An arginine in a loop near the target's C-terminus stood out at this site, placing a positive charge right beside a hydrophobic helical face. The target was a Phage-Barnase-EndoU-ColicinE5/D-RelE like nuclease 3 domain-containing protein from Brevibacillus, and the design was an 88-residue minibinder. All structures and binding effects were computed, not measured.

Target sequence: MLIKEQADFGFMYSLSEESGIKIHEHAIKRYKQRVESGLNLEECVATIVKKYQEGRKEKGKDRKKRDFIEKATLSYFNDEQYIVAYKKRDYLLIATIAKNTILLEPTTGKPKIALKKEENDKKNKSPYRRNDIDRYLHQIWNK

Starting binder: QKLEDLLDGEVRFRQYQSSKGNLYNIFVYFFEDEEGFPVAEIFPVKVDEDGDPLKPVKDQIFIPLDPDSDHVEDLVFQEAVELVEENQ

Predicted complex (target, then binder):
């Protein structure tokens, strides 16, 4: 019986209330897109848990610039693909599915539309802060 | 690009022209959740030819990150492009 819970962001799933392993909805999306399509939600959750448990575990790189950033645990289920897990306070969160290699497709190009004014170009070239996005989206309501 | 360099409070921005020819402004914000784990917030916004916002693609898109990746920003933007293509 599948348990759905709200995470800090989005939802996560577990196979039981007692489960110490919870799967973020993003990991489910990535697994179905990049590993195995055609699974229903319960099948996907069960399969991801099994692959995590059976996989070869490695610790992620130490990327500390902040005192409390924890390394991920990587569980490889083949030579190129691995499950990324974070140790939360009371459970293990399977956060996403990743690959060893670089993405095969390039990203998009540079922005075509500049929102900068002349006075901004010379002083502090800071394109956007998080609050600027809220202001930008509010333009939709005023049109 | 190192993940810690993305956690500076600045929003990253790219424009994307979809397979149907529609223009999108895609903003990405990198932050840490309450326990210090890295997350990206994505804002893909359909725009007109002048770049004015018409419609957000989806509300509240959050992606947990792989801190071991050296291509975090590019991977998040690629995911945003996939979302645009799925929701047009």
């Amino acid at each position: 019986m599948l348990i759905k819970e709200q995470a800090d962001f989005g939802f996560m799933y577990s196979l039981s209330e007692e489960s110490g392993i919870k799967i973020h909805e993003h990991a489910i999306k990535r697994y179905k897109q990049r590993v195995e399509s055609g699974l229903n939600l319960e099948e996907c959750v069960a399969t991801i848990v099994k692959k995590y448990q059976e996989g070869r575990k490695e610790k992620g790189k130490d990327r500390k610039k902040r005192d409390f950033i924890e390394k991920a645990t990587l569980s490889y289920f083949n030579d190129e693909q691995y499950i990324v897990a974070y140790k939360k306070r009371d459970y293990l969160l399977i956060a996403t599915i990743a690959k060893n290699t670089i993405l095969l497709e390039p990203t998009t190009g540079k922005p075509k539309i500049a929102l900068k004014k002349e006075e901004n170009d010379k002083k502090n070239k800071s394109p956007y802060r998080r609050n600027d996005i809220d202001r930008y989206l509010h333009q939709i309501w005023n049109k | 690009q190192k993940l810690e360099d993305l956690l500076d409070g600045e929003v990253r921005f790219r424009q994307y022209q979809s397979s149907k020819g529609n223009l999108y402004n895609i903003f990405v914000y990198f932050f840490e959740d309450e326990e210090g784990f890295p997350v990206a917030e994505i804002f893909p916004v359909k725009v007109d030819e002048d770049g004015d916002p018409l419609k957000p693609v989806k509300d509240q898109i959050f992606i947990p990150l792989d801190p071991d990746s050296d291509h975090v920003e590019d991977l998040v933007f690629q995911e945003a492009v996939e979302l645009v293509e799925e929701n047009q």

In the starting model, that arginine, target R130, paired with binder E41, while binder F27, F43, V45 and P53 covered the neighbouring helix. Below, target residues are marked as such and all others belong to the binder. Each trial began from the best design so far, the parent sequence.

In trial 1, Q15R/P67W/D68E left the binder's predicted hold far looser. P67 had rested on target A72 and Y86, D68 had hydrogen-bonded to the backbone of target K61, and Q15 had been peripheral. Larger side chains may have crowded the loop, but no reliable complex emerged to show it.

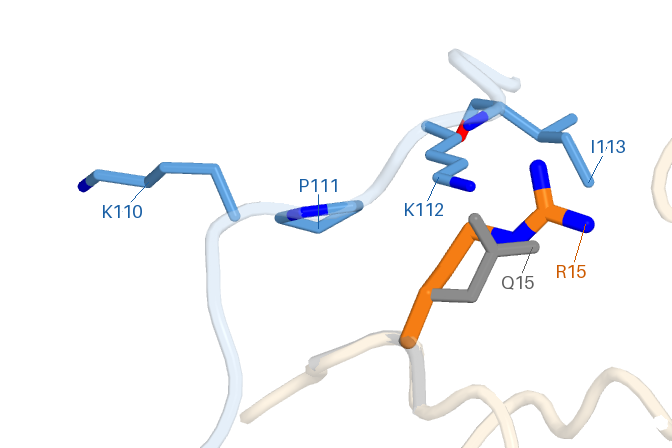
Q15R overlaid on the parent pose, with the old side chain gray, the new one orange and target residues, including K112 and I113, blue. The close-ups each come from a single predicted structure, whose polar contacts are dashed; the description keeps to bonds found in a majority of the models.

On the prediction for trial 2, D33L/F37H/F43Y would make binding weaker. L33 removed a charge repulsion with target D8 but sacrificed a salt bridge to target K88. That lysine also lost its packing against position 37 and its bridge to E35 as the binder shifted. These losses plausibly outweighed a new hydrogen bond from Y43 to target R130.

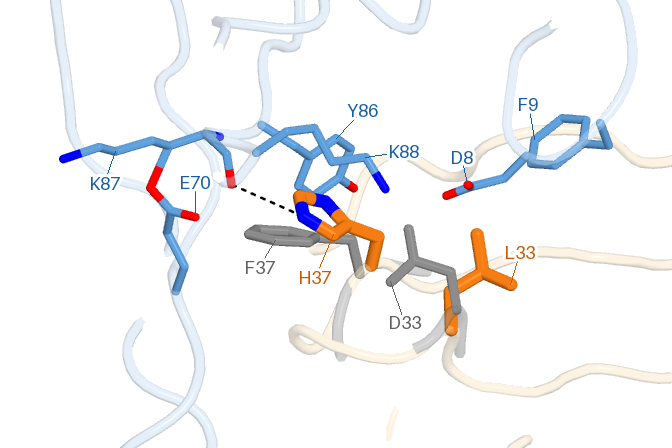
F37H and D33L beside target D8, F9, Y86 and K88.

Following F31Y/E41D/P53L in trial 3, modelled binding was sharply reduced, with no dependable pose. F31 had lain against target F9, and P53 against target Y136, Q139 and I140. Aspartate is one carbon shorter than glutamate and may have fallen short of target R130, though any of the replacements could have been responsible.

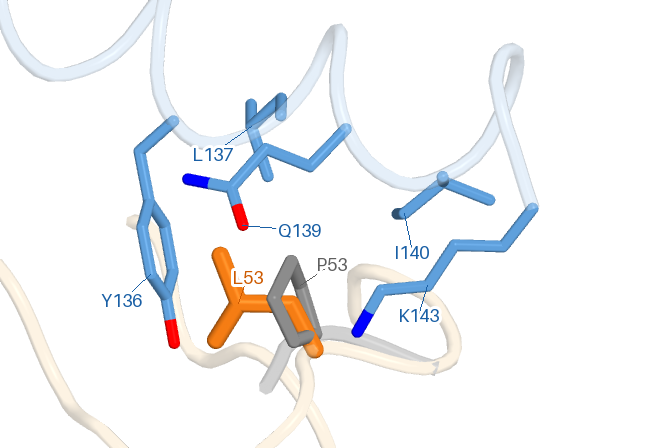
P53L overlaid on the parent pose near target Y136, Q139 and I140.

For the E10P/G36L/P56W variant of trial 4, the computed strength of binding shrank. E10 and G36 had only grazed the target, while P56 had touched target I140. The variant could not be placed with confidence. Because glycine and proline shape the backbone, a conformational cost was plausible.

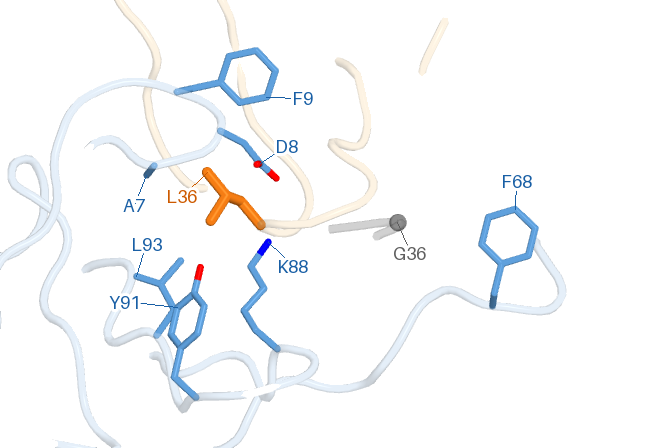
G36L overlaid on the parent pose near target F9, F68 and K88.

In trial 5, our model estimated that F43Y/G51E/E82R greatly diminished binding, and the pose was uncertain. F43 had lain on target R130 and I133, and the G51 backbone had hydrogen-bonded to target Y136. E82 had paired with target R34, so reversing its charge may have turned attraction into repulsion.

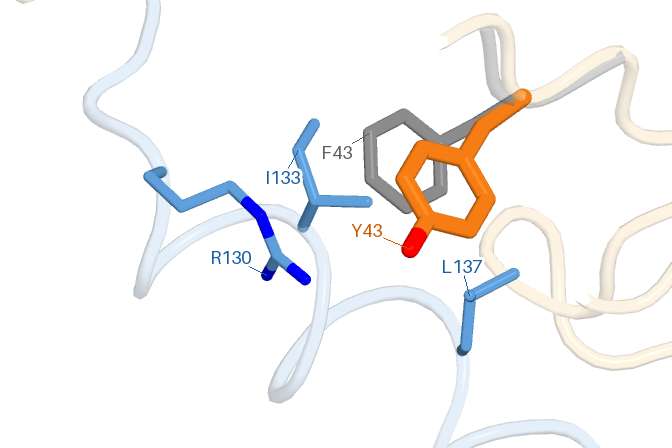
F43Y overlaid on the parent pose near target R130, I133 and L137.

Predicted affinity following E41Y/Q78N/V81T, in trial 6, turned out far lower. Q78 and V81 had contributed little contact, so suspicion fell on E41Y, whose neutral ring could not form the salt bridge to target R130. Without a trustworthy structure, this remained an inference.

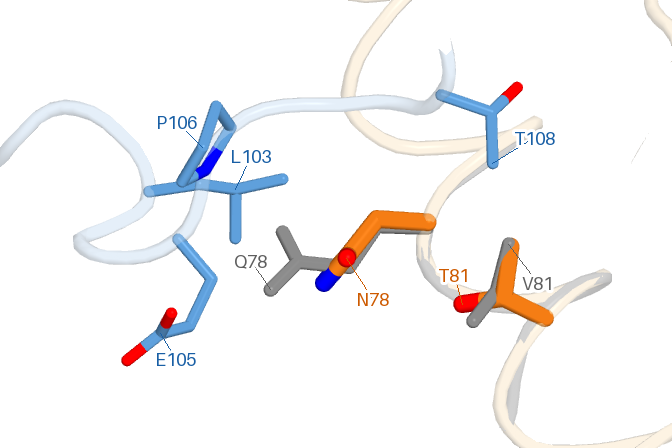
Q78N and V81T overlaid on the parent pose near target L103 and E105.

In trial 7, P38I/V45I/P53R left the modelled grip much looser, with no well-defined complex. P38 had sat against target Y86, and V45 and P53 against the helix around target Y136. Larger side chains may have fitted poorly, or losing the prolines may have altered the backbone.

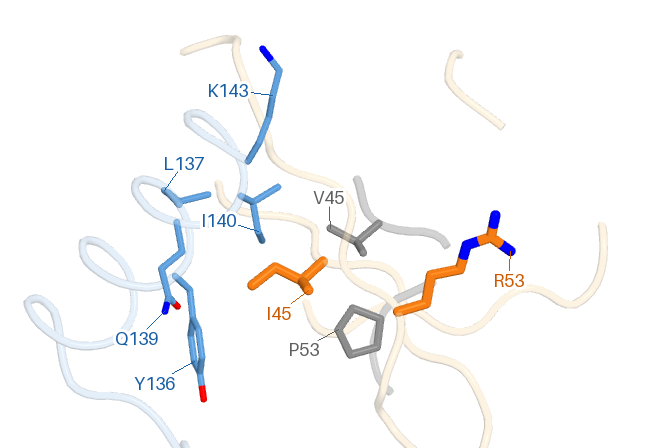
P53R and V45I beside target Y136, L137 and I140.

According to the prediction for trial 8, P67W/S69D would make binding much weaker, so the starting design remained the parent sequence. S69 had lacked a steady partner, whereas P67 had touched target A72 and Y86. The loop seemed not to tolerate this pair here, but no credible pose showed why.

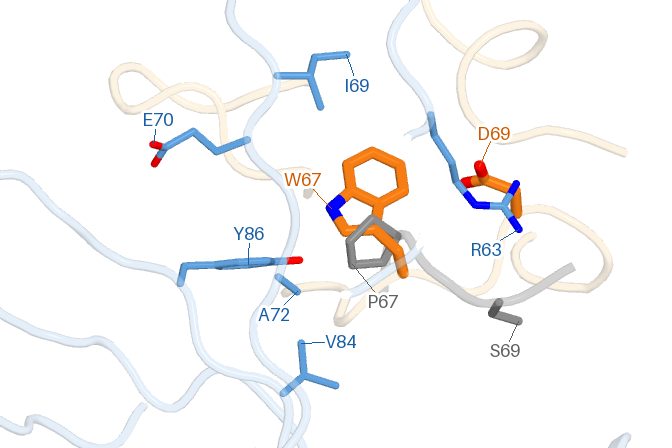
P67W and S69D overlaid on the parent pose near target R63, A72 and Y86.

Following Q15R/E35D/F37M in trial 9, predicted binding was greatly enhanced, and the variant became the parent sequence. M37 kept the contacts with target Y86 and K88 and also reached target L93, perhaps because flexible methionine followed the surface better than a rigid ring. D35 preserved the salt bridge to target K88, and R15 met target K116. No replacement could be credited alone, and some contacts vanished, including that of P67 with target Y86.

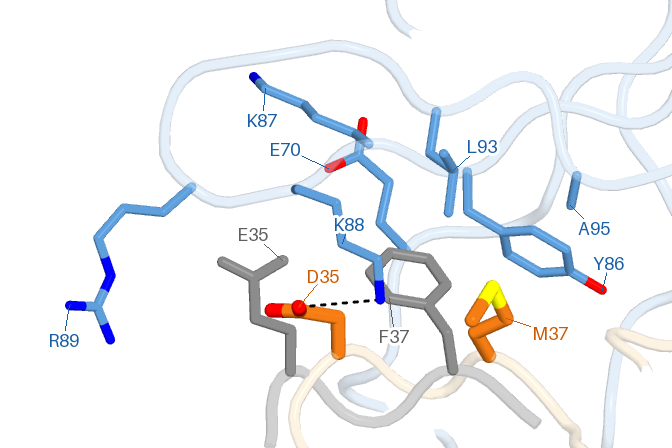
F37M and E35D beside target Y86, K88 and L93.

For the L54I/P67W/D68E variant of trial 10, the expected strength of binding grew, and these replacements were carried forward. Where proline had touched target A72, the broad W67 ring lay against target R63 and Y86, both natural partners for an aromatic group. E68 kept a hydrogen bond to the backbone of target K61, and position 54 still only skimmed target I140. Every replacement from trial 1 was now present, suggesting that their effect depended on the surrounding sequence.

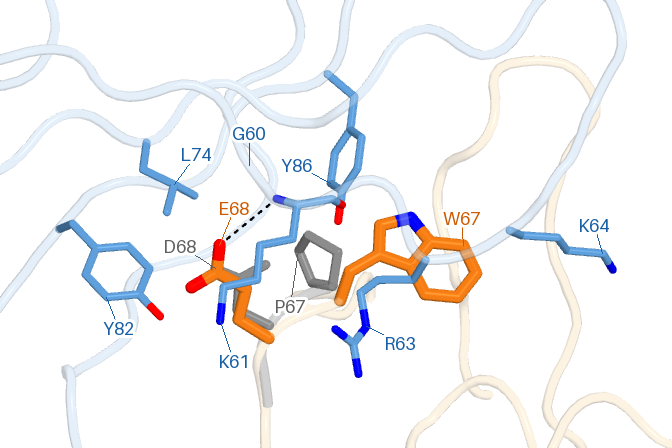
D68E and P67W beside target K61, R63 and Y86.

In trial 11, our model estimated that E4K/R15Q diminished binding. E4 had leaned on target R63, but K4 found no stable partner, and in the shifted complex W67 also lost that arginine. Charge repulsion was a reasonable explanation, since position 15 made only glancing contacts before and after.

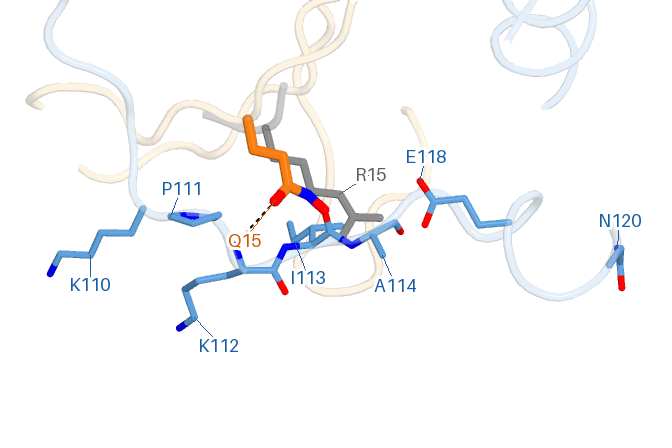
R15Q beside target K112, I113, E118 and N120.

Computed affinity following F13R/Y29W/D70V, in trial 12, turned out essentially unchanged, and the parent sequence was kept. W29 rested on target R130 as tyrosine had, and position 13 stayed marginal. V70 settled against target I102 while L75 lost it, so gains and losses may have cancelled.

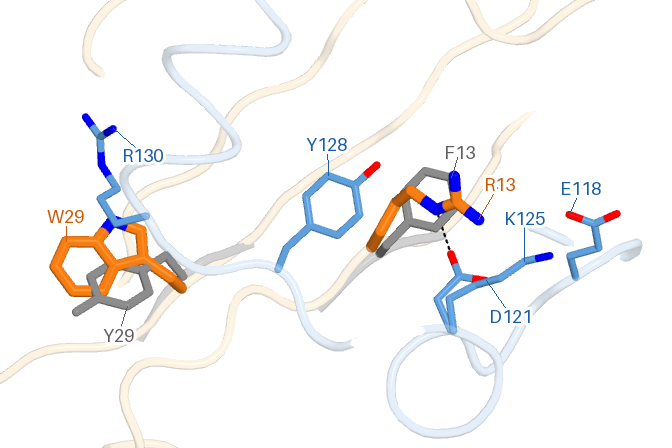
F13R and Y29W beside target E118, D121 and R130.

In trial 13, L7N/E68Q/F77Y left the predicted hold far looser. Q68 retained the hydrogen bond to target K61 but lost the packing there, and positions 7 and 77 had offered little contact. These local changes hardly explained so large a drop. The binder also shifted, however, separating V45 from target L137 and P53 from target Q139, and breaking the bond from G51 to target Y136.

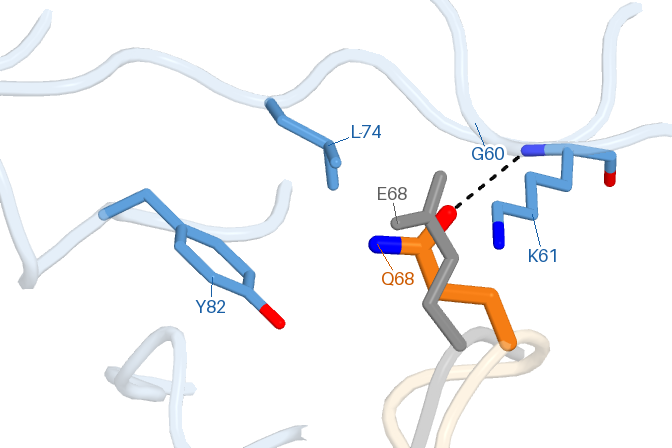
E68Q beside target G60, K61 and L74.

On the prediction for trial 14, W67Q/E79W would make binding far weaker. No convincing complex emerged. The replacements removed both the ring lying on target R63 and Y86 and the carboxylate pairing with target K29 and R30, and either loss could have mattered.

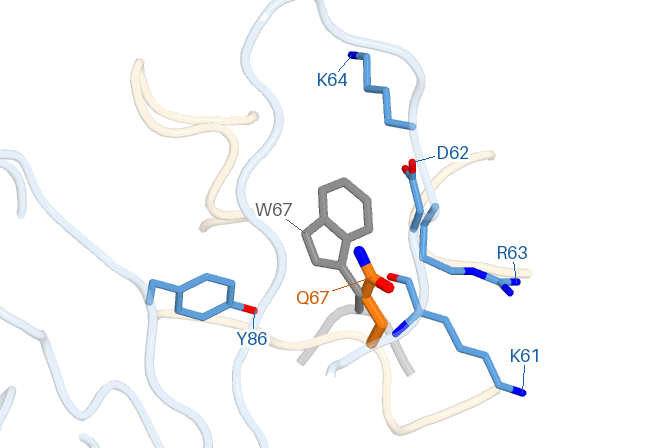
W67Q overlaid on the parent pose near target R63 and Y86.

Following E10Y/E34L/P53N in trial 15, modelled binding was greatly reduced and the pose became unreliable. E10 had been peripheral, and E34 had sat near the like-charged target D8. That left P53N as the likeliest cause, since it put a polar group where proline had fitted against target Y136 and I140.

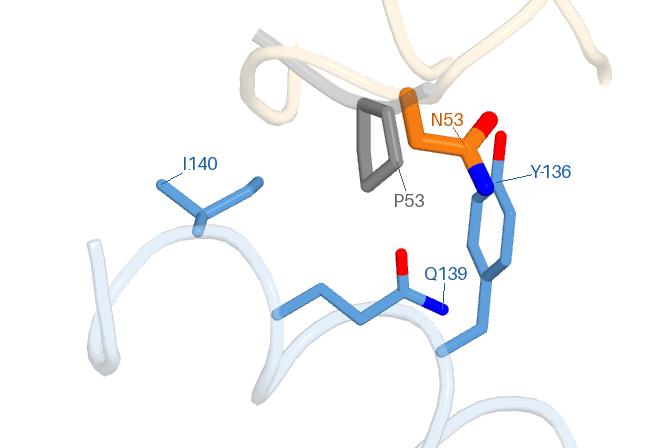
P53N overlaid on the parent pose near target Y136, Q139 and I140.

For the S69D/L83Y variant of trial 16, the predicted strength of binding grew, and both replacements were kept. D69 hydrogen-bonded to target N100 where serine had been unpaired, while Y83, like leucine, only brushed target K29. The binder also moved, bringing L75 onto target N100 and E86 into a salt bridge with target K29, which may have contributed.

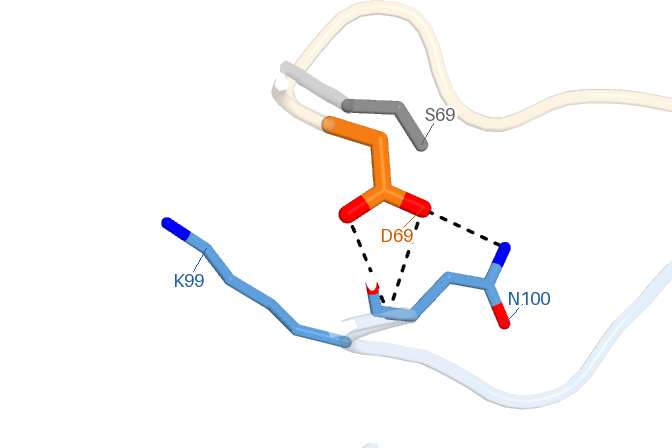
S69D beside target K99 and N100.

The best design overall carried Q15R/E35D/F37M/L54I/P67W/D68E/S69D/L83Y. It had a confidently modelled interface and was predicted to bind far better than the start.

Final binder: QKLEDLLDGEVRFRRYQSSKGNLYNIFVYFFEDEDGMPVAEIFPVKVDEDGDPIKPVKDQIFIPLDWEDDHVEDLVFQEAVEYVEENQ

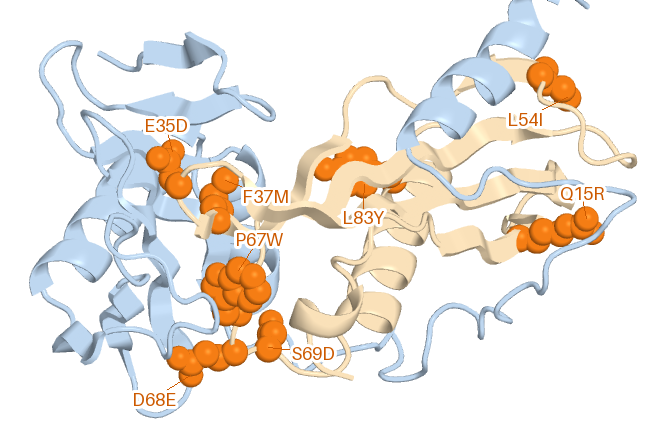
The final complex, with the target pale blue, the binder pale orange and side chains that differ from the start as orange spheres.

Taken together, the predictions favored acidic side chains facing the target's basic ones: E41 at target R130, D33 and D35 at target K88, E79 and E82 at target R30, and E86 at target K29. They favored nonpolar packing by F27, F43, V45 and P53 along the helix bearing target Y136, and by F31 and F62 on target F9. Around target Y86, the preferred designs combined a flexible hydrophobic residue at 37 with a large aromatic at 67, followed by hydrogen-bonding carboxylates at 68 and 69. Those loop replacements were favored only once E35D/F37M and L54I were also present.

The predictions disfavored variants that shortened or neutralized E41, removed the charge at 33, 68 or 79, reversed it at 4 or 82, or replaced P53 or the glycines at 36 and 51. Because replacements always came in groups, these preferences applied more firmly to combinations than to any single residue.